A tryptophan flanked by leucines and isoleucines marks a helical face of the target, a PAS domain-containing protein from Bradyrhizobium. An 88-residue minibinder was modelled against this face and altered step by step. All structures and outcomes were computed, and the predicted effects on binding have not been tested by experiment.

Target sequence: MQNELHKASVWILGKWLGRIIRYDDRADARTDLAEFGAFEANLAEVTVVDHGADFLISRWGAEIGMLCGGNQRNRRLSELPRPSRGQLRRICVRAMMSRAPAAENAVWAVRGGIWECVMLALPAAGNEDGVSHLLIALLFAPHPLFTDPFQPEDAARAIATPSIDS

Starting binder sequence: MASRSERFARALLALAALYLRARTPAAKRDVRRYLRRFDEYFRRLDELGDPGGPRHRAYARRYERAAHRFLKRSLPRIRRRLRRRRRR

Folding the sequences together gives this model.
Amino acid sequence: MQNELHKASVWILGKWLGRIIRYDDRADARTDLAEFGAFEANLAEVTVVDHGADFLISRWGAEIGMLCGGNQRNRRLSELPRPSRGQLRRICVRAMMSRAPAAENAVWAVRGGIWECVMLALPAAGNEDGVSHLLIALLFAPHPLFTDPFQPEDAARAIATPSIDS
Amino acid sequence: MASRSERFARALLALAALYLRARTPAAKRDVRRYLRRFDEYFRRLDELGDPGGPRHRAYARRYERAAHRFLKRSLPRIRRRLRRRRRR
């Protein structure tokens, strides 16, 4: 796992945590993501719809769009192409059902190559009936097996070894 | 293998879950007291500037290690306090 992705996730979690303390369960407070700085491009927001069966995308960060099929605002997670559909739905369901943040490491074959991805699903609003909104962070780095062409012997060895962390 | 930063992120997720699952304002205030202690660590990380630079990495490792140790010691205490508050 690339250590820099986890350092970025600690910073995002710290910012998100300060935010939920200030704006706990208030939907309108979720619309200003400026405190995330450049990482705003790595954020998406979803609203829980169909009694928890699906998620409607209300925000789709610019870097996510560049890597993952353009702006998906106003689509449902069930309408996304693979692999993002299954992986994003799974982590959002986990966060919604547990009423807690969920984190997952993944490998995404997306525009421009194979990428390591740290996914965070962060409850942003809810009530006694459950979570109603989630903030999603997608942090990308080039996958080390496919992005280090200056060390081909390491790349060849790594391709022969299956990944366990995805 | 889980890195130090990955383990810290997971511990921070656990603290956030305790805050979100706390059902009363009093329980949230108890967890928030621990969260305020972390605000100093995150504020210092922000003040170091460029998160990818060598100075930031050296200071970040020190502060992250200290924050992680504090969090690991604090989670059992927070969980005990929240269990007492769940009794009706």

The tryptophan, target Trp16, lay in a nonpolar stretch with Val10, Leu13, Leu17, Ile20 and Ile21, close to a loop bearing Pro101. The binder's first helix ran over this stretch and the loop, while its second helix added nonpolar contacts and salt bridges to target Lys15 and Asp24. Each variant was compared with the working design, the best one up to that point.

## Variant 1: four leucines

L12I+L13D+L20V+L35G ranked far worse than the starting design. Binder Leu12 and Leu13 had both rested against target Leu13, binder Leu20 against target Trp16, Ile20, Pro101 and Pro123, and binder Leu35 against target Leu17 and Ile21. The variant could not be placed reliably. Shortened side chains and a carboxylate on a nonpolar surface were plausible causes, but their effects could not be separated.

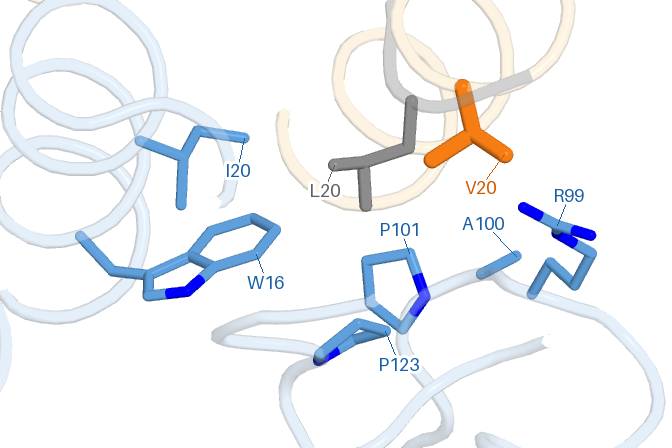
L20V near target Trp16, Ile20, Pro101 and Pro123, with the variant overlaid on the earlier pose (old side chain gray, new one orange, target residues blue). Throughout, dashed lines are the polar contacts of just the one model drawn; only those that persist from model to model count as bonds in the text.

## Variant 2: along the first helix

The ranking fell far below the starting design with S5K+E6D+L12Y+A17Q. Binder Ser5 had hydrogen-bonded to target Asn3 and touched His6 and Lys7, while binder Glu6, Leu12 and Ala17 had met target His6, Leu13 and Ala100, respectively. No dependable binding mode emerged. A lysine near target Lys7 may have been repelled, or the larger tyrosine and glutamine may have crowded the interface.

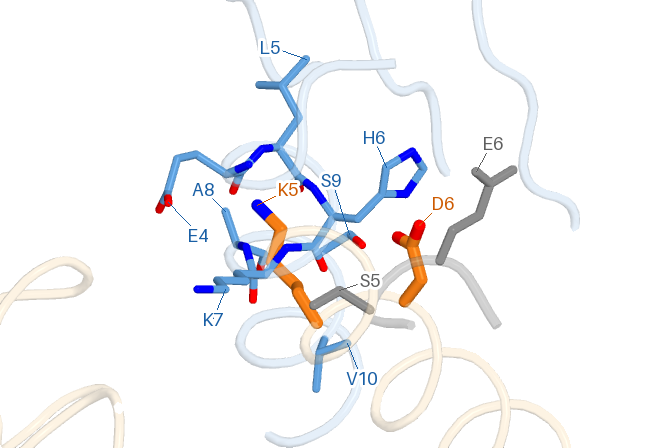
S5K+E6D beside target His6, Lys7 and their neighbours, with the variant overlaid on the earlier pose.

## Variant 3: alanine 16

A16I ranked worse. In the binder's first helix, the methyl group of Ala16 had fitted against target Trp16 and Pro101, whereas the isoleucine variant had no trustworthy placement. The branched side chain may have been hard to accommodate with the surrounding binder residues as they then stood.

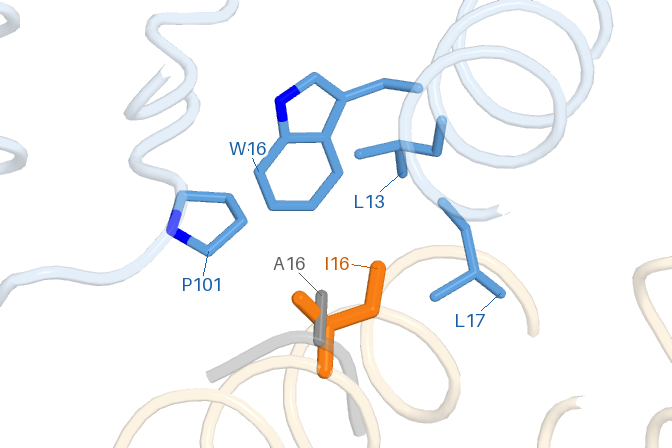
A16I among target Leu13, Trp16, Leu17 and Pro101.

## Variant 4: both helices and a loop

L13R+A16I+D46E+P54G ranked better and became the working design. Binder Arg13 kept the leucine's contacts with target Leu13 and Pro101 and extended to Ala103, as the long aliphatic stem of arginine allows. Binder Ile16 now touched target Leu13 and Leu17 as well as Trp16 and Pro101. Binder Glu46 retained the salt bridge to target Lys15 and also lay against that residue, while loop position 54 made no lasting target contact before or after.

Elsewhere, binder Glu6 gained a hydrogen bond to target Asn105 and binder Arg32 one to the backbone of target Ile21, although binder Leu20 lost target Pro123. No single substitution could be credited. Since A16I alone had ranked worse, its effect apparently depended on the accompanying changes.

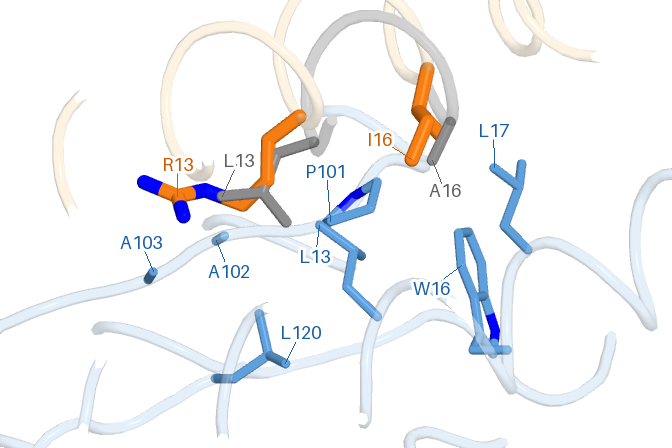
A16I+L13R against target Leu13, Trp16, Leu17, Pro101 and Ala103.

## Variant 5: four basic residues

With R13F+R21Y+K28R+R57A, the design ranked far worse. Besides the contacts of binder Arg13, the working design had a glancing contact from binder Arg21 to target Ser98 and salt bridges from binder Lys28 to target Asp25 and from binder Arg57, in the third helix, to target Glu4. Arg57 also sat near the like-charged target Lys7. The variant's position was too uncertain to show which change mattered.

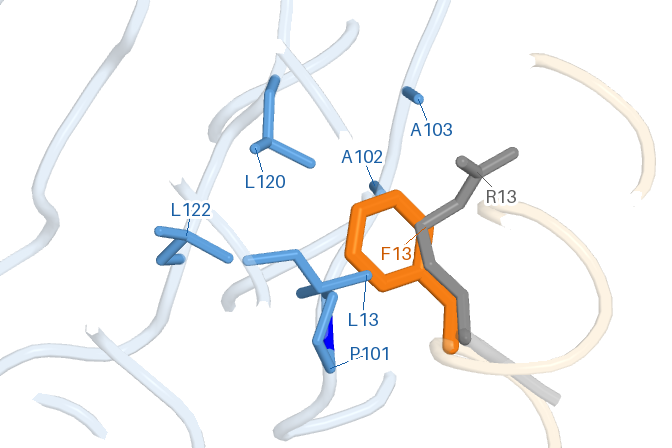
R13F near target Leu13, Pro101 and Ala103, with the variant overlaid on the earlier pose.

## Variant 6: glutamate 46

E46P ranked worse than the working design. The binder's salt bridge to target Lys15 disappeared, and the proline only grazed target Trp11. The whole binder shifted, gaining contacts that included a salt bridge from its Asp39 to target Arg22, but losing the hydrogen bonds from its Ser3 and Ser5 to target Asn3. Proline has neither a charge nor a backbone amide hydrogen, so both the lost ion pair and a disturbed second helix may have contributed.

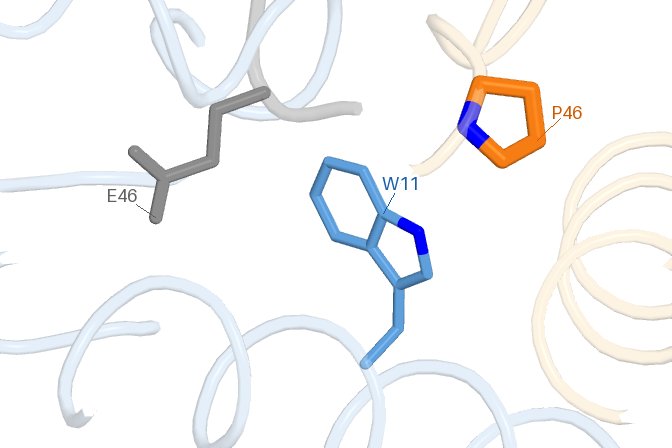
E46P beside target Trp11, with the old binder overlaid on the new pose.

## Variant 7: phenylalanine 8

F8L left the ranking about the same and was not carried forward. In the binder's first helix, leucine met target Val10 as phenylalanine had, with minor contact changes elsewhere. An aliphatic side chain evidently served this nonpolar contact about as well as a ring.

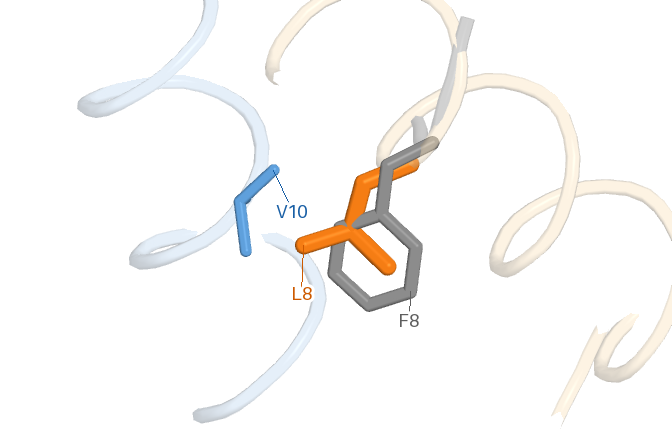
F8L next to target Val10.

## Variant 8: arginine 13

On its own, R13F ranked far worse. Binder Arg13 had stretched across target Leu13, Pro101 and Ala103, and with phenylalanine there the complex could no longer be modelled with confidence. Because leucine and arginine had both been accommodated, the likelier problem was the ring's width and rigidity rather than its nonpolar character. This substitution could have sufficed to explain variant 5.

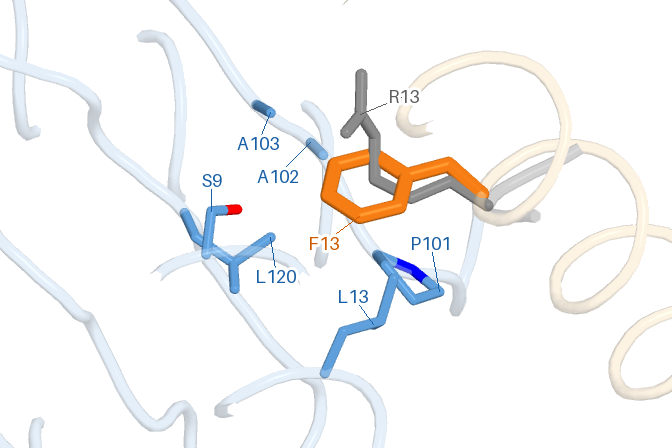
R13F by target Leu13, Pro101 and Ala103, with the variant overlaid on the earlier pose.

## Variant 9: three arginines and an isoleucine

R13V+I16A+R36M+R57N produced a far worse ranking. The modelled arrangement was unreliable. Valine and alanine shortened the binder side chains that had together covered target Leu13, Trp16, Leu17, Pro101 and Ala103, which probably weakened the central packing. Binder Arg36, which had brushed target Ile21, and Arg57, the partner of target Glu4, changed too, so the cause remained open.

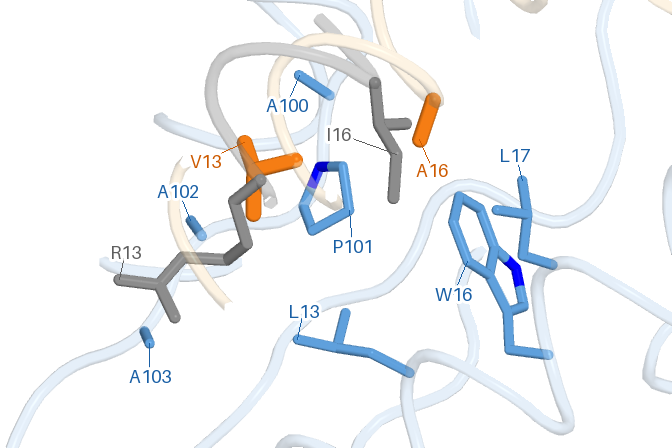
R13V+I16A facing target Leu13, Trp16, Leu17, Pro101 and Ala103.

## Variant 10: arginine 21

The single substitution R21Y ranked worse. Where binder Arg21 had only skimmed target Ser98, tyrosine lay against it and hydrogen-bonded to its backbone. Binder Arg61 also no longer sat close to the like-charged target Lys7. These changes looked favourable and did not explain the result.

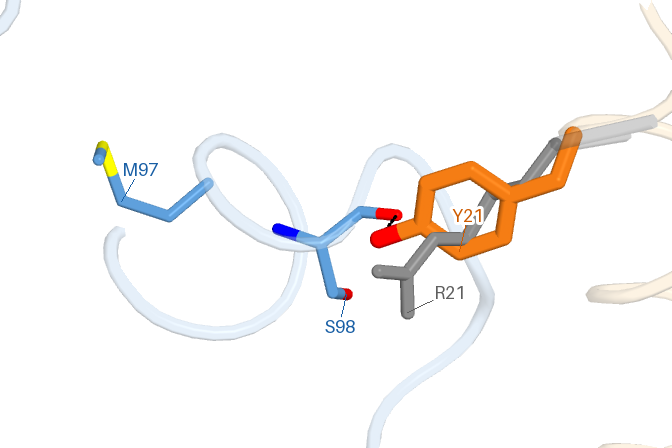
R21Y beside target Met97 and Ser98.

## Variant 11: charged positions

R13V+K28E+D39N+E46K ranked far worse. The substitutions reversed the binder's charges opposite target Asp25 and Lys15, so that salt bridges would be expected to give way to repulsion. They also shortened binder residue 13 and neutralised binder Asp39, which had touched target Ile21. With no credible pose and several suspects, the loss could not be assigned to one change.

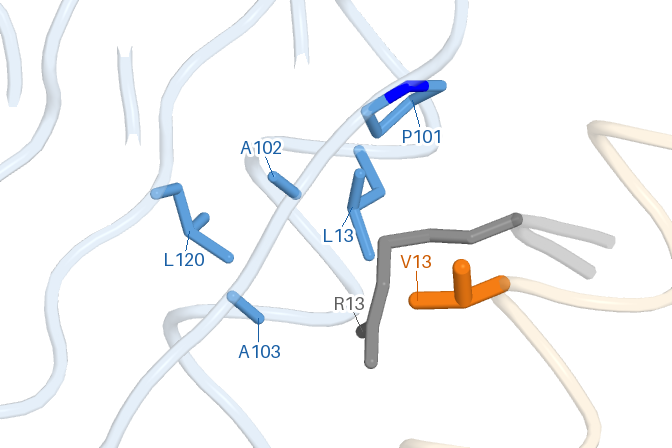
R13V near target Leu13, Pro101 and Ala103.

## Variant 12: leucine 12

A far worse ranking followed L12E. Binder Leu12 had been in contact with target Leu13, and the glutamate variant found no convincing position on the target. The likely cost was that of removing water from a carboxylate beside a nonpolar surface. Even a modest hydrophobic contact could thus be sensitive to substitution.

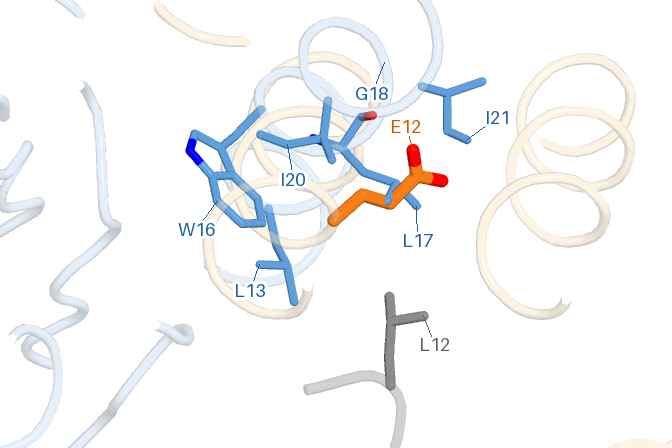
L12E near target Leu13, Trp16 and Leu17, with the variant overlaid on the earlier pose.

## Variant 13: leucine 35

L35M ranked far better and was adopted as the working design. From the binder's second helix, methionine preserved the contacts with target Leu17 and Ile21 and also reached Ile20. Its longer, unbranched side chain probably conformed more closely to this aliphatic patch. Binder Ala17, Leu20 and Arg21 gained contacts with target Ala100, Pro123 and Arg99, respectively, suggesting that the first helix had settled too, although a few others were lost, including that of binder Phe42 with target Val10.

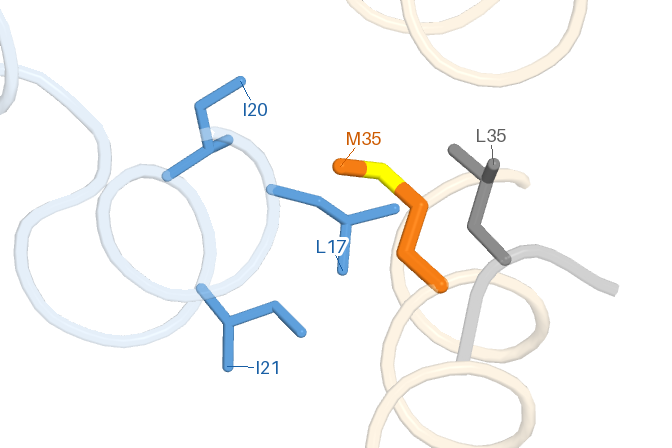
L35M against target Leu17, Ile20 and Ile21.

## Variant 14: aspartate 50

The variant carrying D50Y ranked better and became the working design. Binder Asp50, in the loop after the second helix, had made no persistent contact, whereas tyrosine lay against target Lys7, Val10 and Trp11. The adjacent binder Pro51 also came to meet target Lys7 and Trp11, while binder Ser5 lost its contact with Lys7 and binder Glu46 its contact with Trp11. The ring plausibly extended the interface by covering nonpolar surface, including the lysine's stem, that aspartate could not use.

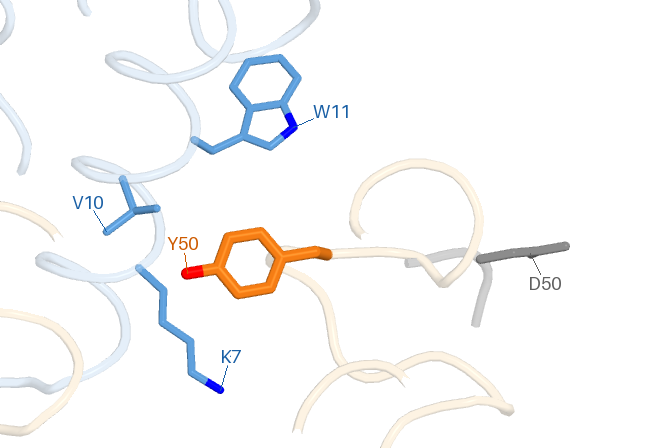
D50Y at target Lys7, Val10 and Trp11, with the old binder overlaid on the new pose.

## Variant 15: positions 6, 42, 50 and 51

E6Y+F42D+Y50I+P51F ranked far worse. Binder Glu6 had touched target His6 and hydrogen-bonded to Asn105, and binder Phe42 had covered target Trp11, Gly14 and Lys15. Binder Tyr50 and Pro51 had shared target Lys7 and Trp11, with the proline also reaching Phe39. The variant lacked a well-defined pose. Dismantling the cluster around target Trp11 was a reasonable explanation, though none of these substitutions was tested alone.

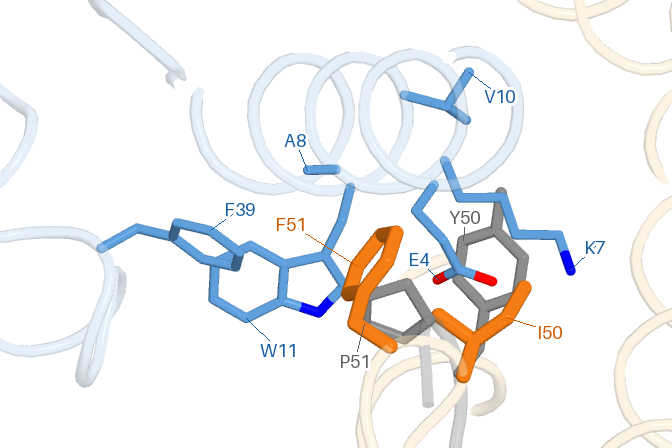
P51F+Y50I near target Lys7, Val10, Trp11 and Phe39.

## Variant 16: the acid at position 46

E46D ranked about level with the working design, which kept its glutamate. The binder's aspartate maintained the salt bridge to target Lys15 and added a hydrogen bond to target Trp11. Together with the proline result, this suggested that a carboxylate on an intact helix mattered more than side-chain length.

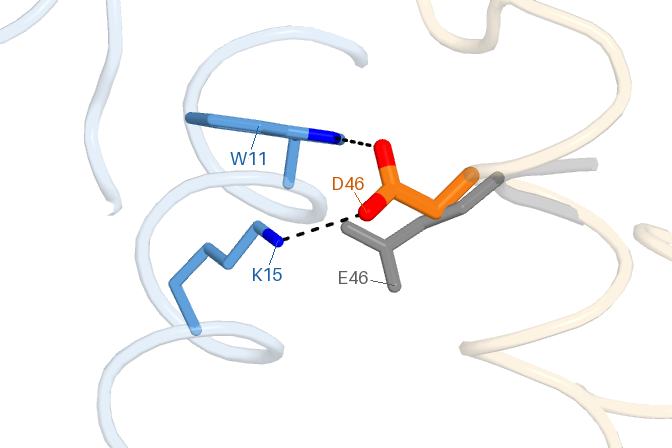
E46D with target Trp11 and Lys15.

## What the predictions favoured

The best design overall was variant 14, carrying L13R+A16I+L35M+D46E+D50Y+P54G. It ranked far better than the starting design, and its interface was predicted with confidence.

Final binder sequence: MASRSERFARALRALIALYLRARTPAAKRDVRRYMRRFDEYFRRLEELGYPGGGRHRAYARRYERAAHRFLKRSLPRIRRRLRRRRRR

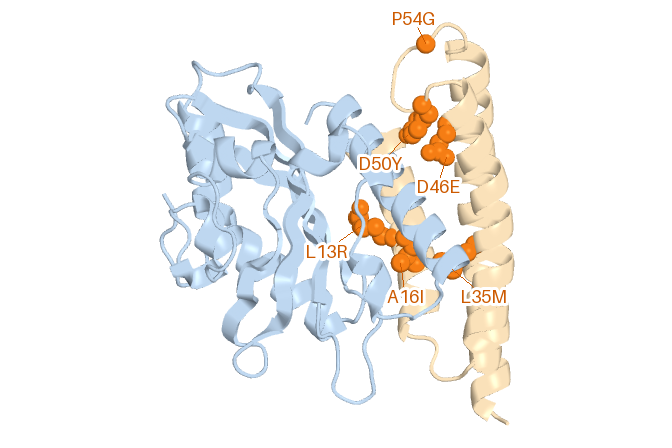
The final complex, with the target pale blue, the binder pale orange and side chains that differ from the start as orange spheres.

The predictions favoured close nonpolar coverage of the target helix from Val10 to Ile21. On the binder's first helix, this meant leucine at 12 and a long, flexible arginine at 13, reaching target Pro101 and Ala103. Isoleucine at 16 filled the space by target Trp16, but was favoured only together with its accompanying substitutions. Binder position 8 accepted either phenylalanine or leucine.

The clearest individual gains came from methionine at binder position 35, spanning target Leu17, Ile20 and Ile21, and tyrosine at 50, beside target Trp11. Binder Phe42 and Pro51 completed that second patch, and either acid at 46 suited target Lys15.

The substitutions to avoid, on these predictions, were glutamate at binder position 12, phenylalanine at 13, proline at 46 and tyrosine at 21, despite its added hydrogen bond. Shortening the central side chains and reversing the salt-bridge charges also appeared unfavourable, although the evidence for both came only from combined substitutions.